# Fitting a nanobody to a charged, aromatic helical surface

The target, a DUF1722 domain-containing protein from Bacillales, poses a mixed chemical problem. Its largely helical site sets lysines and arginines among tyrosines and a tryptophan. A binder has to cover the rings while making up for any water it strips from the charges beside them.

Target sequence: MDQKKTEILWREEKYNVMFHSQNYYNKIRQTMKNKAAYEEISALIEQALNLTPTEGSMRNACQHMWGYFKKVATEEEKKQYEQLIQTSSFSELLTFLRQLAEKYGVTYLLESRVLER

Starting nanobody (VHH): DVQLVESGGGLVQPGGSLRLSCAASGFTFSDSAMGWFRQAPGKEREFIGAIDEDTSLGFYAISEKGRFTISRDNSKNTLYLQMNSLRPEDTAVYYCAKAERIGGVSPKGADYWGQGTLVTVSS

The two are predicted to dock like this:
Amino acid sequence: MDQKKTEILWREEKYNVMFHSQNYYNKIRQTMKNKAAYEEISALIEQALNLTPTEGSMRNACQHMWGYFKKVATEEEKKQYEQLIQTSSFSELLTFLRQLAEKYGVTYLLESRVLER
Amino acid sequence: DVQLVESGGGLVQPGGSLRLSCAASGFTFSDSAMGWFRQAPGKEREFIGAIDEDTSLGFYAISEKGRFTISRDNSKNTLYLQMNSLRPEDTAVYYCAKAERIGGVSPKGADYWGQGTLVTVSS
């Protein structure tokens, strides 16, 4: 029961953590492999989310989420993504990724906290 | 060289159950999101569901919720699809799918596919 609750928490927060810190993303993934308790995972997530995101961490998270669409996006959508990522317009890019998740029915991303804002 | 080999298909009567397996090789299985699709004769390929690399939790096309369960066994490099309460309209070729490390398996596609296993639901 606690492991399932912990996995749901991680599914919801993983791109939010990645958006804030690749180092915390990697650490939490490893900690999850060790079957850590919910409280430990929750605390690590909280620590990650208290960090100020860098341009690098924001870009990395957005690139990972874009991967859900790269095979299905229209040419216009690909151009929009490239413009937003190239200009580092990450707030707009998160909004765009949410719209794509709605359009293409990617429920995994619709449940991700980073896109709920 | 990514290889995905589906098995477990066959003829089953309506109301029956079937468990499909997908043996994976050529990549680090535990780091990859995996999914299942199907294609009925004369129809487009349809998303069934997927499971991410970090958890044992699946997410599913809304229409398939409740009858099908996706699971994985990282120690055997194997993805599973448990299908219950089968109906004739479930007759299709079932495909195992894998995403690249960046991105995931989405309702609209994946990066790598198996050759498929045929499931026929008929009296």
């Amino acid at each position: 029961m606690d492991q399932k609750k912990t996995e749901i928490l991680w599914r919801e927060e993983k791109y939010n953590v990645m958006f804030h810190s690749q180092n915390y993303y990697n650490k939490i993934r490893q900690t999850m492999k060790n079957k850590a308790a919910y409280e430990e995972i929750s605390a690590l997530i909280e620590q990650a989310l208290n960090l100020t995101p860098t341009e690098g961490s924001m870009r990395n998270a957005c690139q990972h989420m874009w991967g859900y669409f790269k095979k299905v996006a229209t040419e216009e959508e690909k151009k929009q993504y490239e413009q937003l990522i190239q200009t580092s317009s990450f707030s707009e890019l998160l909004t765009f990724l949410r719209q794509l998740a709605e359009k293409y029915g990617v429920t995994y991303l619709l449940e991700s906290r980073v896109l709920e804002r | 060289d990514v290889q995905l080999v589906e098995s477990g298909g066959g003829l089953v009567q309506p109301g029956g159950s079937l468990r499909l397996s997908c043996a994976a090789s050529g990549f680090t299985f535990s780091d990859s999101a995996m999914g299942w699709f199907r294609q009925a004769p004369g129809k487009e390929r349809e998303f069934i569901g997927a499971i991410d690399e970090d958890t044992s939790l699946g997410f599913y096309a809304i229409s398939e919720k409740g009858r099908f369960t996706i699971s994985r066994d990282n120690s055997k490099n194997t993805l599973y699809l448990q299908m219950n309460s089968l109906r004739p309209e479930d007759t299709a070729v079932y495909y195992c799918a894998k995403a690249e490390r960046i991105g995931g398996v989405s309702p609209k596609g994946a990066d790598y596919w198996g050759q498929g296993t045929l499931v026929t639901v008929s009296s």

Residues are numbered sequentially along each chain, without an antibody numbering scheme. All structures and mutation effects here come from computation, not from experiment.

In the starting model, the binder's CDR2 loop lies against target residues from K4 to K14, along with R29 and Y108. CDR3 reaches the target stretches around Y68 and Y104. Each trial mutates the current lead, the best design so far, and is compared with it.

## CDR3 near the target's Y68 helix

Trial 1: What happens with R101Y in CDR3?

Result: Predicted affinity rises, and this design becomes the current lead. The binder's arginine sits close to target R29, pairing like charges, whereas the tyrosine rests against target G67 and Y68. Relieving that repulsion and laying a ring over a glycine probably both contribute. The pose also shifts: binder framework residues Y60 and I62 reach target T107, while binder D31 and E53 lose salt bridges.

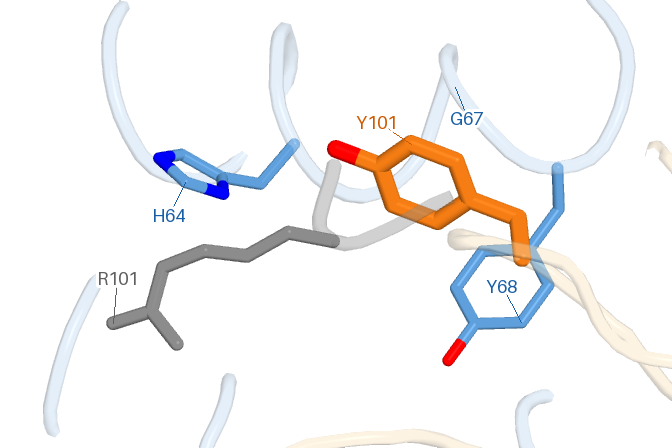
R101Y near target H64, G67 and Y68 (blue), with the old side chain in gray, the new one in orange and the old binder laid onto the new pose. Dashes in these pictures mark polar contacts in a single prediction; the text goes by what most predictions agree on, which may be fewer bonds.

## CDR2 along the basic face

Trial 2: How does F59I in CDR2 fare?

Result: It is expected to hurt, so F59 stays. The phenylalanine lies against target Y108, and the isoleucine touches both Y108 and R11. However, binder G58 loses its backbone hydrogen bond to target R11, and both framework contacts with target T107 go. The ring may help seat its neighbors.

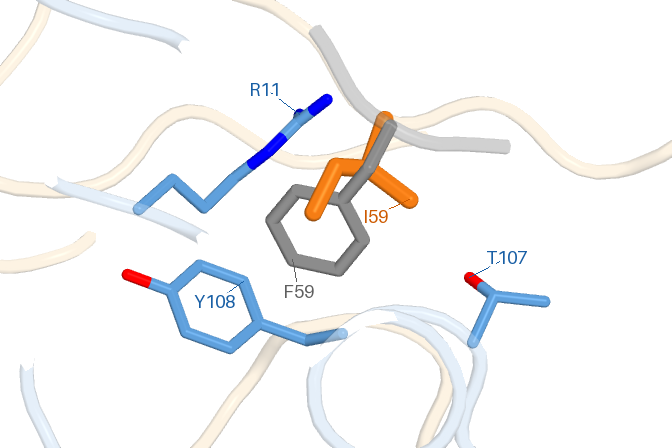
F59I with target R11, T107 and Y108.

Trial 3: What does L57I, a change of branching in CDR2, do?

Result: The mutation is expected to help and is carried forward. Leucine contacts target K4, E7 and I8. Isoleucine keeps K4 and I8 and adds a backbone hydrogen bond to target R11. Branching nearer the main chain may favor the geometry of that bond.

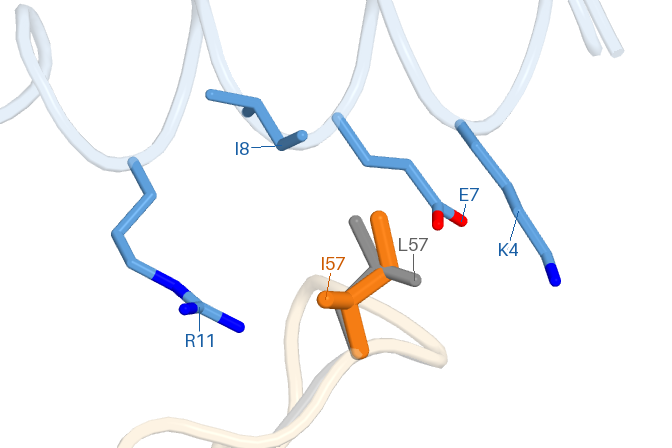
L57I with target K4, E7, I8 and R11.

Trial 4: What follows from D54V in CDR2?

Result: Predicted affinity falls sharply, and the current lead stands. The aspartate forms salt bridges with target K14 and R29, and both touches and hydrogen-bonds to target W10. Valine merely leans on target R29 and K33. Other binder acids gain salt bridges, but these apparently cannot replace one carboxylate serving three partners.

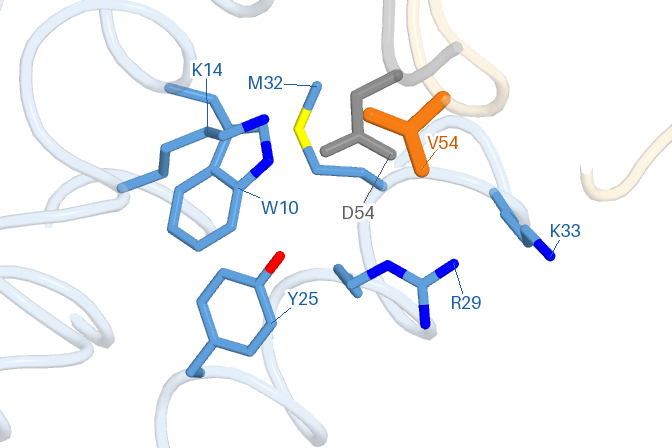
D54V with target W10, K14, R29 and K33.

Trial 5: And T55G, next door?

Result: A large fall in predicted affinity leaves T55 in place. The threonine sits against target E7 and hydrogen-bonds to target R11. The glycine variant cannot be placed reliably, so its contacts are unknown. Removing the side chain may both cost these interactions and loosen the loop.

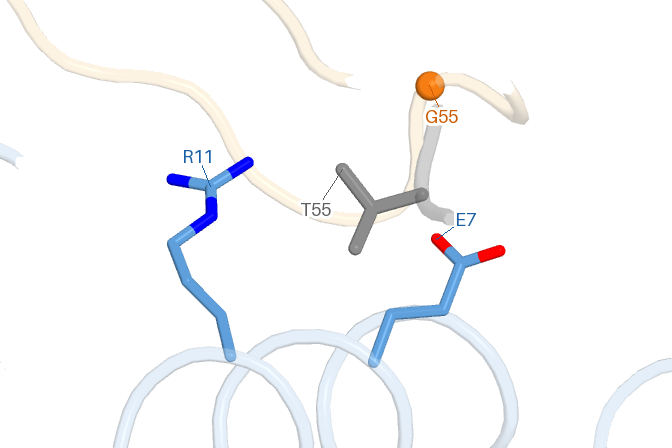
T55G laid onto the earlier design's pose, with target E7 and R11.

## Across CDR3 and CDR2

Trial 6: What is the effect of S106A in CDR3?

Result: Predicted affinity falls, and serine is kept. It contacts target V72, while alanine only grazes target Y68. Distant contacts also rearrange: two salt bridges appear, but binder T55 and Y60 lose hydrogen bonds. The hydroxyl may matter indirectly, through loop shape.

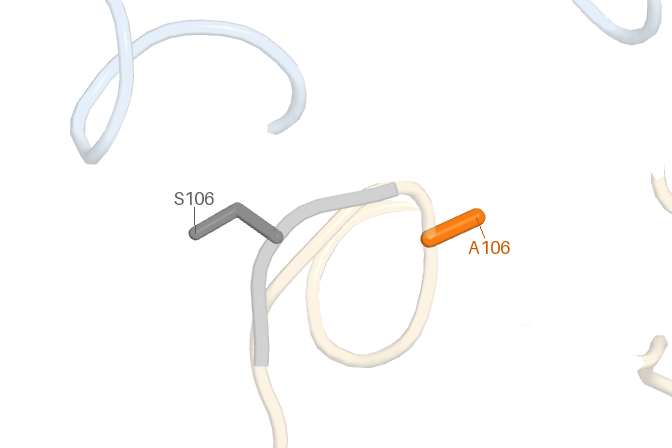
S106A with the old binder laid onto the new pose and no target residue close enough to draw.

Trial 7: How does F59I fare with I57 now in the binder?

Result: Here it is expected to hurt badly, and F59 again stays. Both side chains contact target R11 and Y108. Binder T55 loses its hydrogen bond to target R11, while binder D52 and E53 gain salt bridges. These changes hardly explain the size of the drop, though a flat ring may suit arginine and tyrosine better than a branched chain does.

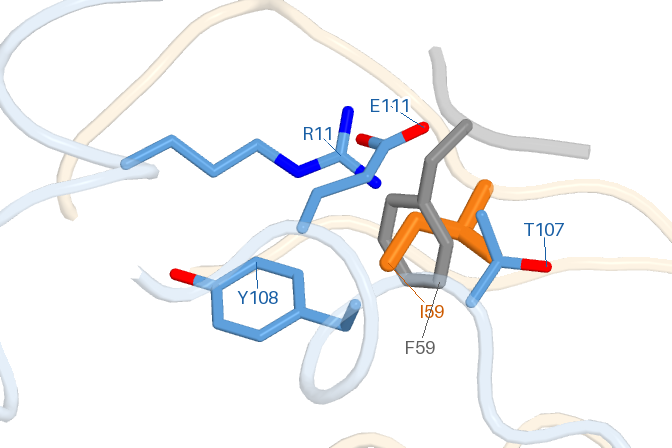
F59I with target R11, T107, Y108 and E111.

Trial 8: What do D54I in CDR2 and Y101F in CDR3 do together?

Result: Predicted affinity falls steeply, and neither is kept. The pair removes the carboxylate that engages target W10, K14 and R29, plus the hydroxyl of the ring lying on target G67 and Y68. No trustworthy pose emerges. D54V makes position 54 the likelier cause, but this trial cannot separate the two.

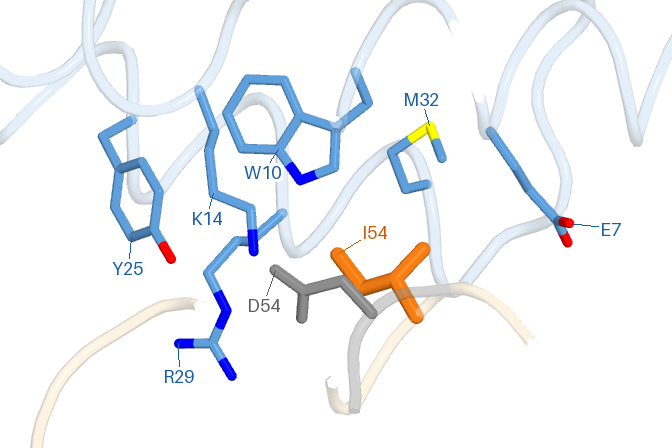
D54I with target W10, K14, Y25 and R29.

## Around target Y104 and Y108

Trial 9: What comes of M34V in CDR1 with V105T in CDR3?

Result: The pair is expected to help, and both join the current lead. Binder position 34 has no stable target contact before or after. Binder V105 rests on target Y104 and G105, whereas threonine hydrogen-bonds to the Y104 backbone through both its main chain and its side chain. A hydroxyl suits exposed backbone, although either mutation could account for the gain.

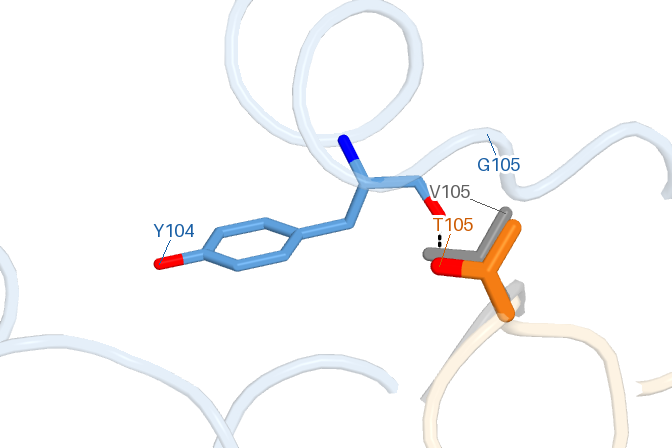
V105T with target Y104 and G105.

Trial 10: How about D52A in CDR2 with G103T in CDR3?

Result: Together they are expected to hurt greatly, and both are dropped. Alanine still touches target Y108 but loses the aspartate's hydrogen bond to it and the salt bridge to target R11. Binder G103 brushes target G105, V106 and T107, while threonine meets target V72. Binder D54 also loses hold of target W10. Lost polar bonds or a displaced CDR3 could be responsible.

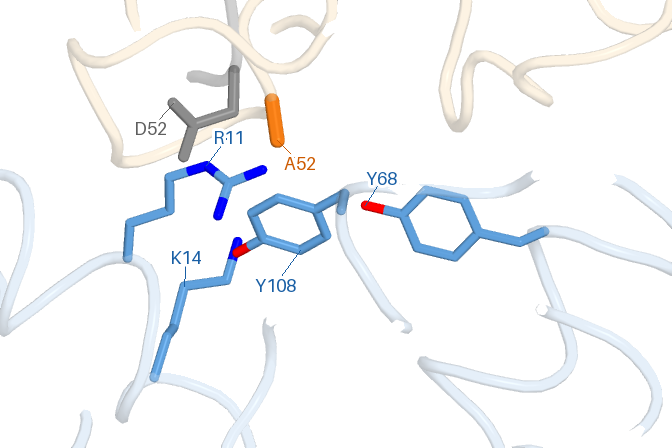
D52A with target R11, K14, Y68 and Y108.

## The loops on either side of target Y68

Trial 11: What does A99G in CDR3 change?

Result: Predicted affinity rises, so G99 enters the current lead. Neither residue makes a lasting target contact. Elsewhere, binder Y101 gains a hydrogen bond to the backbone of target H64, and target K71 trades a salt bridge with binder D111 for contact with binder K108. Glycine may let the loop settle more comfortably.

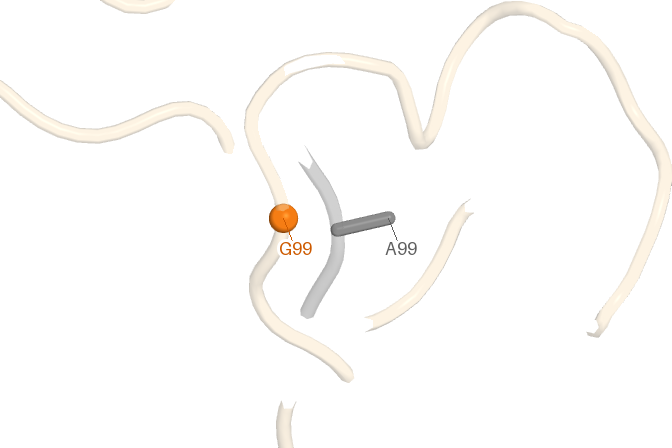
A99G, with no target residue close enough to draw.

Trial 12: What about G104I, further along CDR3?

Result: The fall in predicted affinity is large, and glycine stays. It only skims target Y68, Y104 and V106. Isoleucine presses against Y68 and V106, but binder Y101 loses its bond to target H64. The added bulk may distort a turn that depends on glycine.

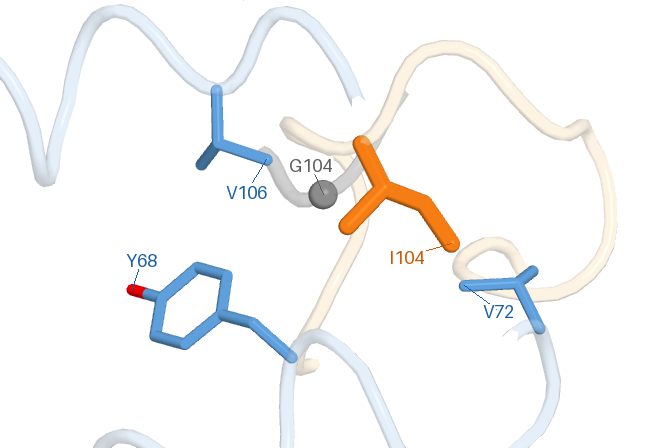
G104I with target Y68, V72 and V106.

Trial 13: How does D52I in CDR2 turn out?

Result: It is expected to hurt and is not adopted. Isoleucine keeps the contact with target Y108 but cannot form the aspartate's hydrogen bond. Binder D54 parts from target W10, and binder I57 loses its backbone bond to target R11, suggesting that D52 helps organize CDR2.

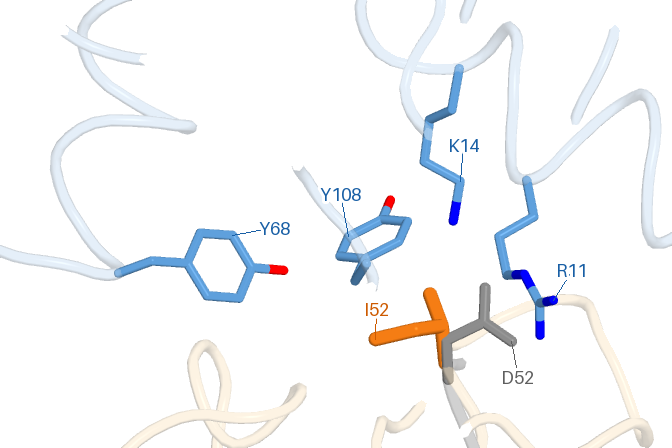
D52I with target R11, K14, Y68 and Y108.

Trial 14: What does S106I do in CDR3?

Result: Predicted affinity falls a long way, leaving the current lead unchanged. Serine now makes only glancing contact with target V72, while isoleucine sits against target V72 and Y104. Binder D111 regains its salt bridge to target K71, but binder Y101 loses its bond to target H64. Since alanine also fares worse, this position may prefer a small polar residue.

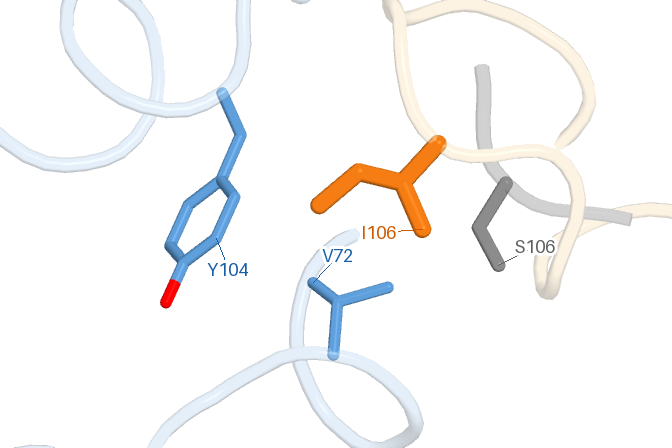
S106I with target V72 and Y104.

Trial 15: What happens when E53D in CDR2 accompanies D111S in CDR3?

Result: The combination is expected to hurt severely and is set aside. Binder E53 forms a salt bridge with target K14, and the shorter aspartate pairs with both K14 and R29. Serine at binder position 111 gives up a faint contact with target K71. Binder I57 and Y101 lose their hydrogen bonds, which may outweigh the added charge pairing. Neither mutation can be blamed alone.

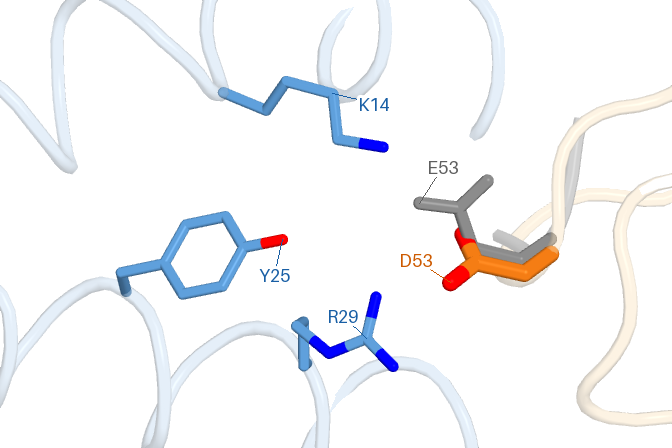
E53D with target K14, Y25 and R29.

Trial 16: What does D52E, a longer acid in CDR2, do?

Result: Predicted affinity falls sharply, and D52 remains. Glutamate still touches target Y108, but the hydrogen bond moves from Y108 to target Y68. Binder D54 loses its contacts with target W10 and K14. Reach appears to matter here even when charge is preserved.

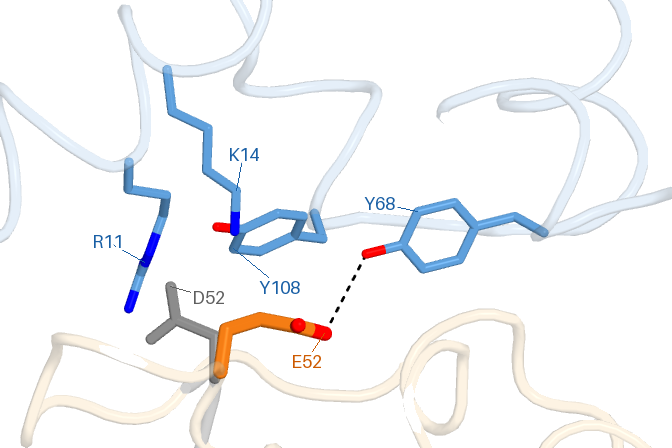
D52E with target R11, K14, Y68 and Y108.

## The whole interface

The best design comes from trial 11 and carries M34V, L57I, A99G, R101Y and V105T. Its predicted affinity is far above that of the start, and its interface is modelled with confidence.

Final sequence: DVQLVESGGGLVQPGGSLRLSCAASGFTFSDSAVGWFRQAPGKEREFIGAIDEDTSIGFYAISEKGRFTISRDNSKNTLYLQMNSLRPEDTAVYYCAKGEYIGGTSPKGADYWGQGTLVTVSS

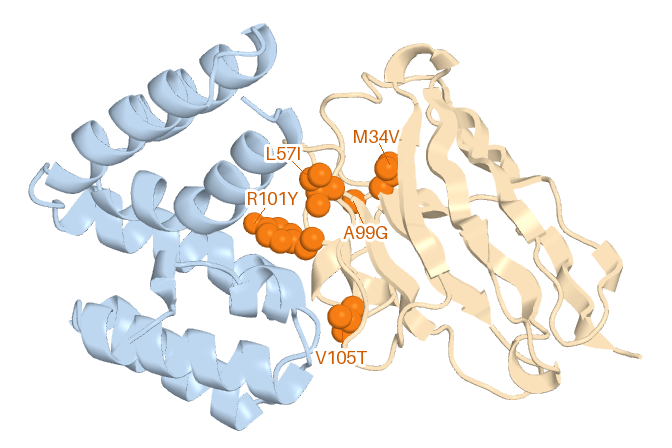
The final complex, with the target in pale blue, the binder in pale orange and side chains that differ from the start as orange spheres.

In CDR2, the predictions favor precisely placed acids. Binder D54 serves target W10, K14 and R29, while binder D52 hydrogen-bonds to target Y108. Every variant that replaces D52 also separates D54 from W10. Alongside these acids, the models prefer threonine at binder position 55 against target E7, isoleucine at 57 against target K4, I8 and R11, and an aromatic ring at 59 against target R11 and Y108.

In CDR3, they favor tyrosine at binder position 101, covering target G67 and Y68 and bonding to the H64 backbone. Small residues suit the surrounding loop: glycine at 99 and 104, and serine at 106. Binder T105, favored in combination with V34, offers a hydroxyl to the backbone of target Y104.

The predictions argue against a positive charge near target R29, hydrophobic replacements for binder D52 or D54, and bulk at binder positions 104 and 106. On this surface, extra packing or another salt bridge often comes with lower predicted affinity when existing hydrogen bonds are lost along the way.